Student: The target is a type II toxin-antitoxin system VapC family toxin from Chloroflexia.

Target sequence: MAIYYADSSALTKRHVVEVGTPWVQALTDSAAGHGFITSRMSVVEVISALNRRQRERMINTVQYMRISTDFMGLCATTYQLVEVTEEVIDRARHLLEQHALRAYDAVQLASALLTDQIVRAGGDPPLLFLAADDRLLTVAQLEGLVVDNPNWHP

Starting minibinder: VEEPLTDEEVKRMFLIKLGLDPEDESLDPPDAEAYEYFKAEIRSMFTNEKEAQAFKELLEDEAQ

Co-folded model of the target and the binder:
């Protein structure tokens, strides 16, 4: 039993067959008993990523609609969504002052760092930060998070 | 009653997300369906105007 914070790039892997999809699907299977936390901003980011794949013809319109519906259902039932608060945004600003990140990535990382503090204060092991972007994971490690990448598990 | 983020501000945020030029006033948001979801979700994310303003400023700093 582990607690994961999943960046939108990792969440997308569950729903679109890519490198690491079987691994993400196994982790998110209810039988595995793991917790999954992400930001409310991930809803926007995953839908954008699915739309891009449809434009690039990696998935068709029927697949896009089905995958989007499935993802939204998981957001309502399975993923724990955390809010984008002033505290998250302030932390993201600090991260951008110290690291070369995109603002959206800084928000995800800030959200993960604050979530990790709460998890550890509750007596749980540190969360694992999942993302499919090695540059983001390098910064996450510098900030003290344990990381993993679906792309490392073909 | 007023929206904390204008349609123009939301469009810039969407373009930034896609890695496109947020200052290109002539650029329509690609993928109108995705943009409408983005607009609805980004506006609903915030519990107050301060959060929305802080997020906007964060993204504007990235743009320049």
């Amino acid at each position: 039993m582990a607690i994961y914070y999943a960046d939108s790039s990792a969440l997308t892997k569950r729903h679109v067959v890519e490198v690491g999809t079987p691994w993400v699907q196994a982790l998110t299977d209810s039988a595995a008993g793991h917790g999954f936390i992400t930001s409310r901003m991930s809803v926007v980011e995953v839908i954008s990523a699915l739309n891009r794949r449809q434009r690039e013809r990696m998935i068709n319109t029927v697949q896009y609609m089905r995958i989007s519906t499935d993802f939204m259902g998981l957001c309502a039932t399975t993923y724990q969504l955390v809010e984008v608060t002033e505290e998250v945004i302030d932390r993201a600003r600090h991260l951008l002052e110290q690291h070369a990140l995109r603002a959206y990535d800084a928000v995800q990382l800030a959200s993960a760092l604050l979530t990790d503090q709460i998890v550890r204060a509750g007596g749980d092991p540190p969360l694992l930060f999942l993302a499919a972007d090695d540059r983001l994971l390098t910064v996450a490690q510098l900030e003290g998070l344990v990381v993993d990448n679906p792309n490392w598990h073909p | 009653v007023e929206e904390p983020l204008t349609d123009e501000e939301v469009k810039r945020m969407f373009l930034i997300k896609l890695g496109l030029d947020p200052e290109d006033e002539s650029l329509d948001p690609p993928d109108a369906e995705a943009y409408e979801y983005f607009k609805a979700e980004i506006r609903s994310m915030f519990t107050n105007e301060k959060e929305a303003q802080a997020f906007k400023e964060l993204l504007e700093d990235e743009a320049q």

Tutor: All the structures and effects we discuss come from computation, not measurement.

Student: What does the first trial, Phe14Met with Leu58Gln in the binder, do?

Tutor: It scores below the starting design, which remains the template. Phe14 only grazes the target, whereas Leu58, in the binder's third helix, rests against target Ile89, Ala92, Arg93 and Leu96. The variant has no reliable pose. Polar glutamine probably suits that largely greasy patch poorly, though the two swaps cannot be separated.

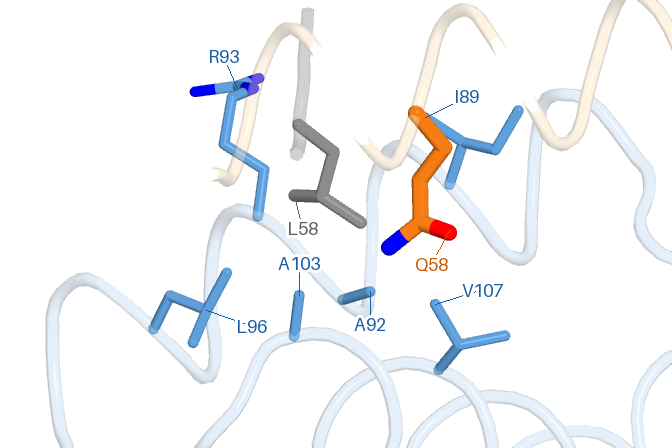
Leu58Gln near target Ile89, Ala92, Arg93 and Leu96, with the old side chain gray, the new one orange and target residues blue. Here and below, any dashes link polar atoms that lie close in one sampled model; the text follows the consensus of the predictions, so the two can differ.

Student: How about Ser44Tyr and Met45Ile in the second helix?

Tutor: They are predicted to destabilize the complex. In the template, Ser44 hydrogen-bonds to target Arg40, and Met45 lies against target Arg40, Met41 and Val84. The variant's placement is uncertain, but a bulky ring might disrupt the hydrogen bonding, and branched isoleucine may lack methionine's reach.

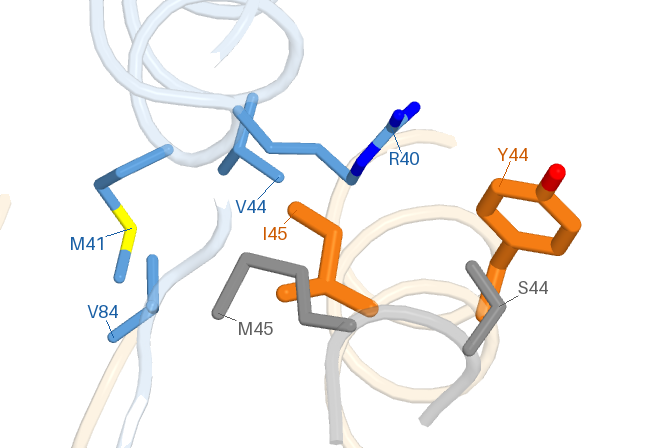
Ser44Tyr and Met45Ile beside target Arg40, Met41, Val44 and Val84.

Student: And Lys17Leu, in the first helix?

Tutor: This scores above the template and replaces it. Lys17 forms a salt bridge with target Glu45, but also sits near the like charge of target Arg102. Leucine gives up the bridge while still packing against target Glu45 and Tyr104 and keeping the backbone hydrogen bond to Arg102. An uncharged side chain seems to fit here at less cost. Elsewhere, binder Tyr37 and Ile42 gain packing, while Lys50 and Phe55 lose some.

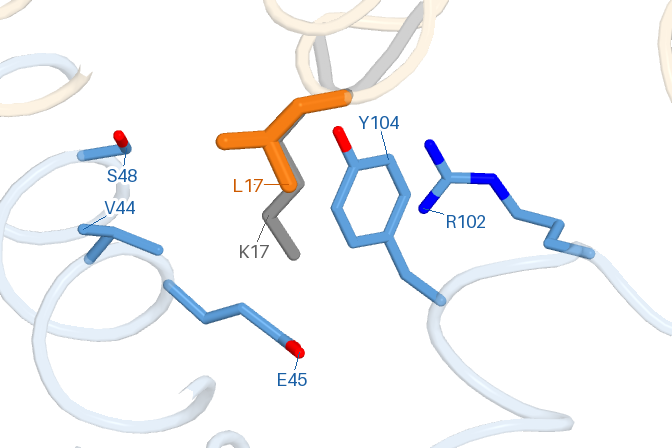
Lys17Leu among target Val44, Glu45, Ser48, Arg102 and Tyr104.

Student: What happens with Glu51Arg and Ala54Phe?

Tutor: The pair scores far below the template, with no dependable pose. Both sit in the binder's third helix, Glu51 against target Glu86 and Ala54 against target Ile89. Arginine should complement a glutamate, so I suspect the phenylalanine is too large for alanine's space, but neither swap is tested alone.

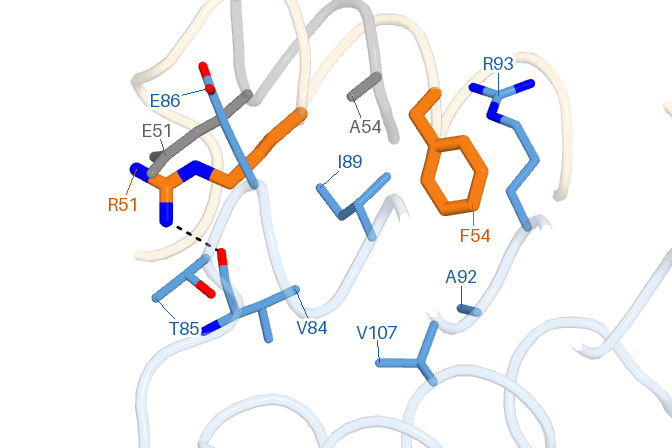
Glu51Arg and Ala54Phe near target Thr85, Glu86 and Ile89.

Student: Suppose we combine Glu2Lys, Leu17Lys and Ala40Arg.

Tutor: That is predicted to destabilize the complex. Binder positions 2 and 40 make no lasting target contact before or after. Lys17 recovers its salt bridge to target Glu45, but the backbone bond to target Arg102 goes, as does some packing by binder Asp31 and Tyr37. This agrees with a preference for leucine at 17, although the other swaps could contribute.

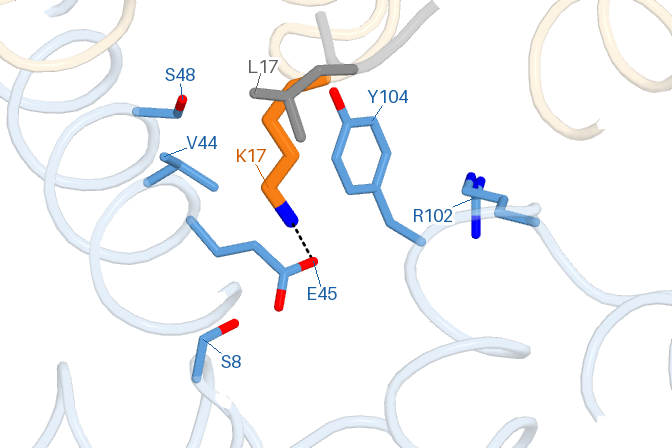
Leu17Lys near target Glu45, Arg102 and Tyr104.

Student: What about Tyr37Ala alone?

Tutor: It scores far below the template. Tyr37, in the binder's second helix, covers target Val43, Val44, Ile47 and Met72, and with alanine no convincing pose emerges. Cutting the ring back to a methyl group presumably leaves that hydrophobic surface uncovered, with nothing gained in exchange.

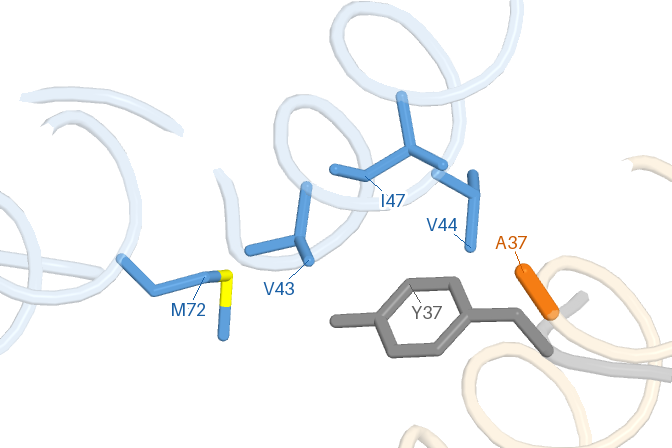
Tyr37Ala facing target Val43, Val44, Ile47 and Met72.

Student: And Ile42Arg with Leu58Trp?

Tutor: Together they are predicted to destabilize the complex greatly, and the binder cannot be placed reliably. Ile42 packs against target Met41, an unpromising neighbor for a charge. Tryptophan may also overfill the space Leu58 occupies by target Ile89 and Leu96. Either could be responsible.

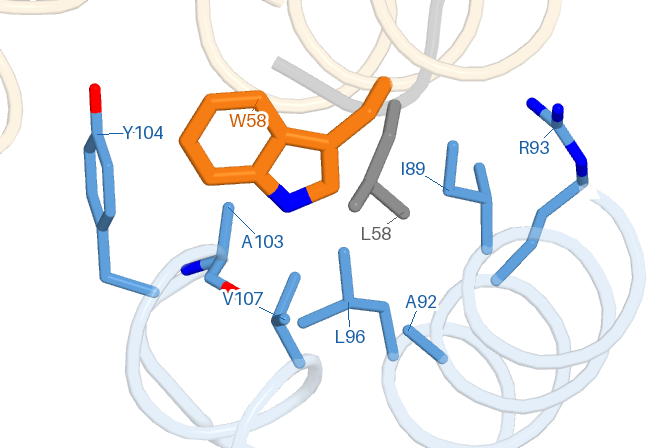
Leu58Trp, with the variant overlaid on the template's pose, near target Ile89, Ala92, Arg93 and Leu96.

Student: How do Leu18Lys, Ala34Leu and Leu58Ala fare?

Tutor: They score below the template, and the binder docks differently. Position 34 leaves target Asn51 for target Thr69, Met72 and Gly73. Ala58 merely brushes target Val62, and position 18 has no stable contact with either side chain. Shrinking residue 58 while enlarging residue 34 may make the original arrangement less favorable.

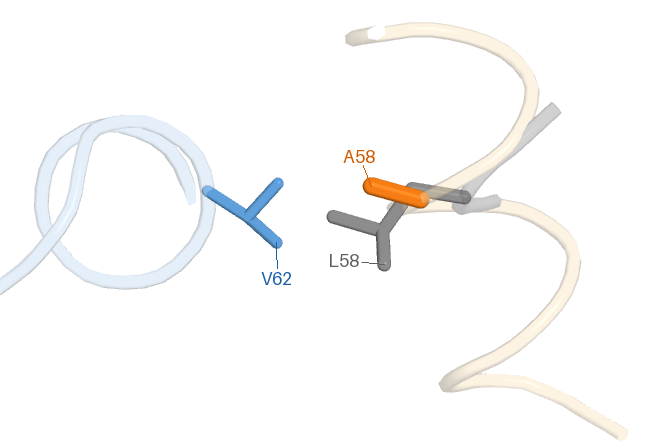
Leu58Ala near target Val62, with the old binder overlaid on the new pose.

Student: What comes of Leu18Glu, Tyr37Gln and Leu59Phe?

Tutor: This set is predicted to stabilize the complex and becomes the template. Where Leu18 has no consistent contact, Glu18 hydrogen-bonds to target Ser48 and Asn51 and engages target Arg55 through a salt bridge and a backbone hydrogen bond. A carboxylate suits that polar, positive patch. Phe59 keeps leucine's contact with target Tyr104 and adds target Ala103. Gln37, however, only skims target Ile47 and Tyr64, and binder Leu17 trades its backbone bond to target Arg102 for one to Arg52. The tyrosine at 37 is thus dispensable in this combination, perhaps because the new contacts compensate.

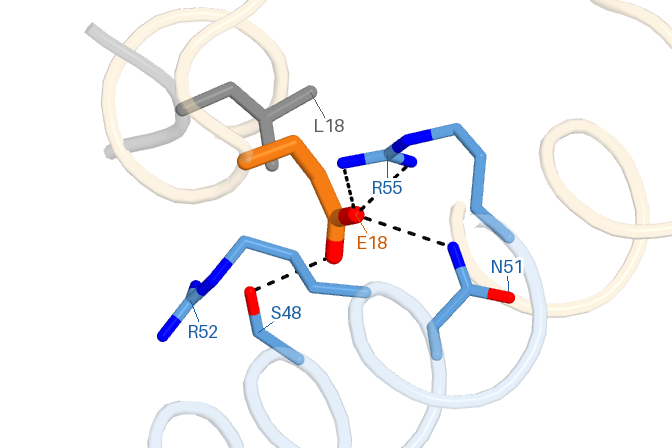
Leu18Glu beside target Ser48, Asn51, Arg52 and Arg55.

Student: And Phe38Tyr together with Glu51Arg?

Tutor: The result scores above the template, so both swaps carry forward. Tyr38 retains the ring's packing on target Val44 and adds a hydrogen bond to target Tyr104, plausibly through its new hydroxyl. Arg51 lies against target Glu86 and Ile89, replacing a like charge near Glu86 with an opposite one, while binder Lys50 loses its salt bridge there. The credit cannot be divided, but arginine is evidently tolerated at 51, which adds to the suspicion of Ala54Phe earlier.

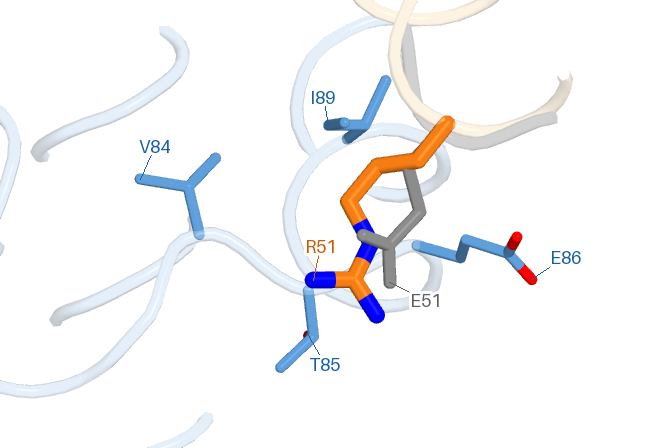
Glu51Arg near target Val84, Thr85, Glu86 and Ile89.

Student: What do Glu18Leu and Leu58Tyr do?

Tutor: They score far below the template and yield no trustworthy pose. Leucine at 18 cannot make glutamate's side-chain bonds to target Ser48, Asn51 and Arg55. Tyrosine at 58 brings a larger, partly polar ring to the patch around target Ile89. Both changes could hurt.

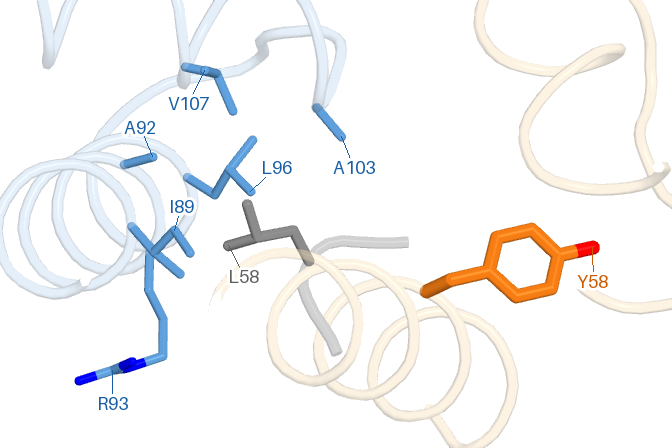
Leu58Tyr, with the variant superimposed on the template's pose, near target Ile89, Ala92, Arg93 and Leu96.

Student: How about Met13Tyr and Thr47Lys?

Tutor: The predicted effect is a large destabilization of the complex. Binder residue 13 keeps its backbone hydrogen bond to target Tyr104, and residue 47, in a loop, has no persistent target contact either way. Farther off, binder Asp31 loses its bonds to target Asn51 and Arg55, and binder Ala34 comes off Asn51. The local contacts do not explain those losses.

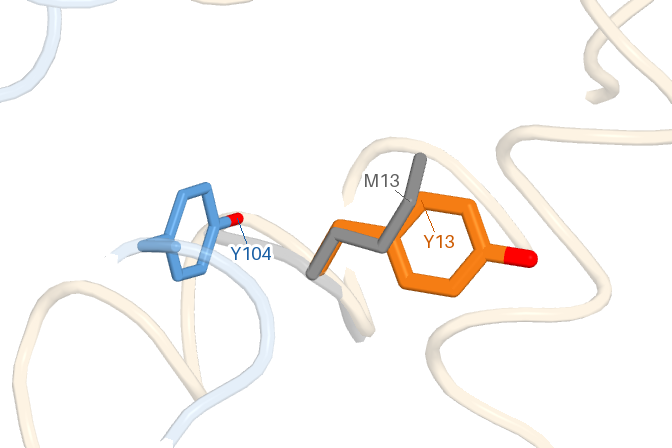
Met13Tyr next to target Tyr104.

Student: And Met13Tyr paired with Lys11Arg?

Tutor: That scores about level with the template, which we keep. Binder position 11 stays clear of the target, and Tyr13 preserves the bond to target Tyr104, as a backbone interaction can despite a new side chain. Binder Glu18 loses its backbone bond to target Arg55. Since Tyr13 is tolerated here, Thr47Lys is the likelier cause of the previous drop.

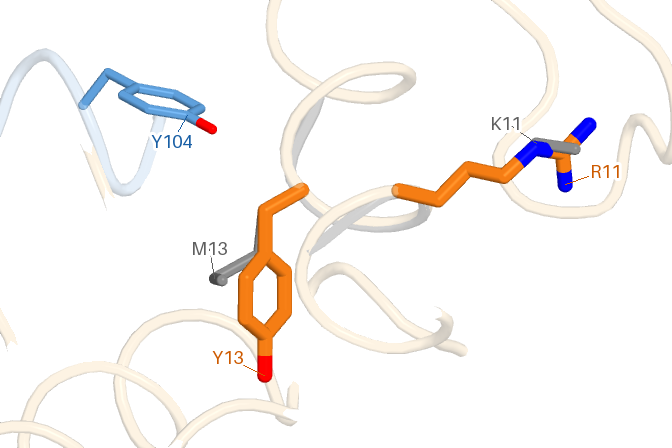
Met13Tyr and Lys11Arg, with target Tyr104.

Student: What does Ile42Met do by itself?

Tutor: It is predicted to destabilize the complex sharply, leaving the pose unresolved. Ile42 packs against target Met41 from the binder's second helix. Methionine is hydrophobic too, so shape seems to matter: a longer, flexible chain may not reproduce the fit of compact, branched isoleucine.

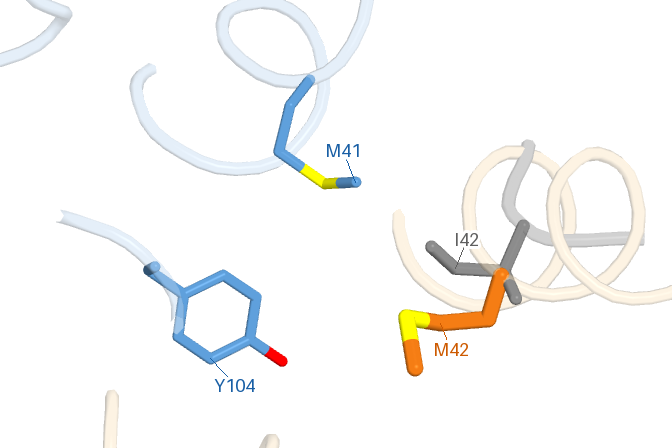
Ile42Met, with the variant placed on the template's pose, near target Met41 and Tyr104.

Student: What about Glu2Ser and Glu25Pro?

Tutor: They score much the same as the template and are not kept. Both lie in binder loops, without sustained target contact before or after. Binder Glu18 loses packing on target Ser48, and binder Asp31 loses its bonds to target Asn51 and Arg55. Those Asp31 losses therefore need not bring a large drop.

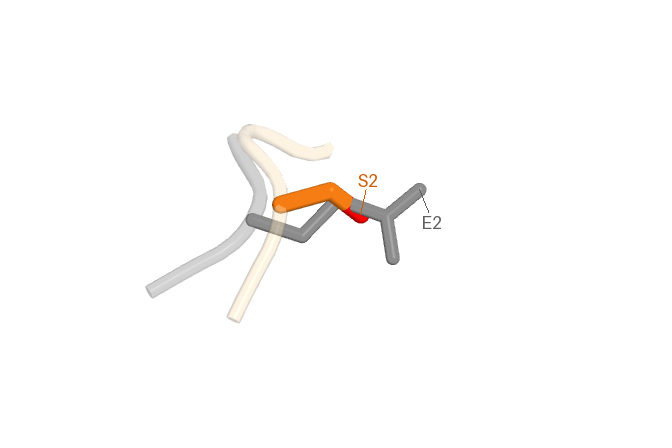
Glu2Ser, with no target residue close enough to be drawn.

Student: And Gln53Glu?

Tutor: It scores far below the template, with no credible pose. Gln53, in the binder's third helix, has no steady hold on the target, so contacts do not account for this. The added negative charge might disturb an already acidic binder, but that is a guess.

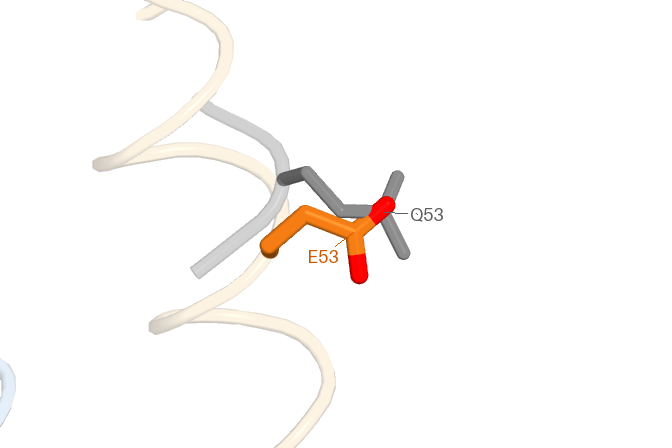
Gln53Glu, with the variant overlaid on the template's pose and no target residue near enough to be drawn.

Student: Which design comes out best overall?

Tutor: The one carrying Lys17Leu, Leu18Glu, Tyr37Gln, Phe38Tyr, Glu51Arg and Leu59Phe. It scores far above the starting design, and its interface is predicted with confidence.

Final sequence: VEEPLTDEEVKRMFLILEGLDPEDESLDPPDAEAYEQYKAEIRSMFTNEKRAQAFKELFEDEAQ

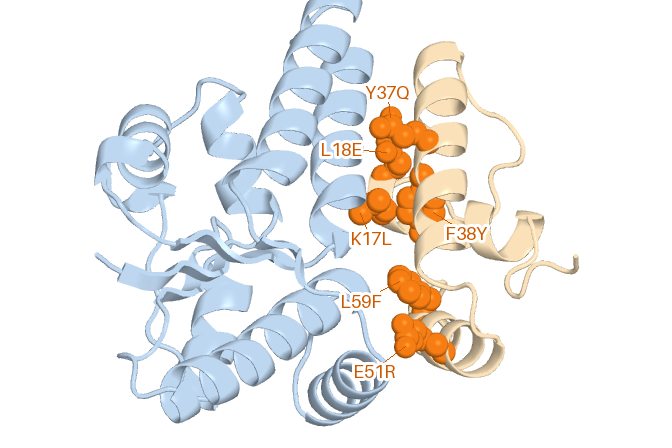
The whole final complex, with the target pale blue, the binder pale orange and side chains that differ from the start as orange spheres.

Student: So what does this target want from a binder?

Tutor: The predictions favor closely fitting hydrophobic side chains, supported by well-placed polar ones. On the binder, that means leucine at 17 against target Val44, Glu45 and Tyr104, isoleucine at 42 and methionine at 45 around target Met41, and leucine at 58 against target Ile89, Ala92, Arg93 and Leu96. Binder Phe46 and Phe55 also cover target Met41.

The favored design adds glutamate at 18 for target Ser48, Asn51 and Arg55, tyrosine at 38 and phenylalanine at 59 for target Tyr104, and arginine at 51 beside target Glu86. These arrive in combinations, so their individual worth is less certain.

The predictions argue against lysine at 17, methionine at 42, and alanine at 37 in place of tyrosine. Bulky rings at 44 and 54 are suspect, and every replacement of Leu58 scores lower, though always alongside other swaps. Even positions away from the target deserve care: the predictions disfavor glutamate at 53 and probably lysine at 47.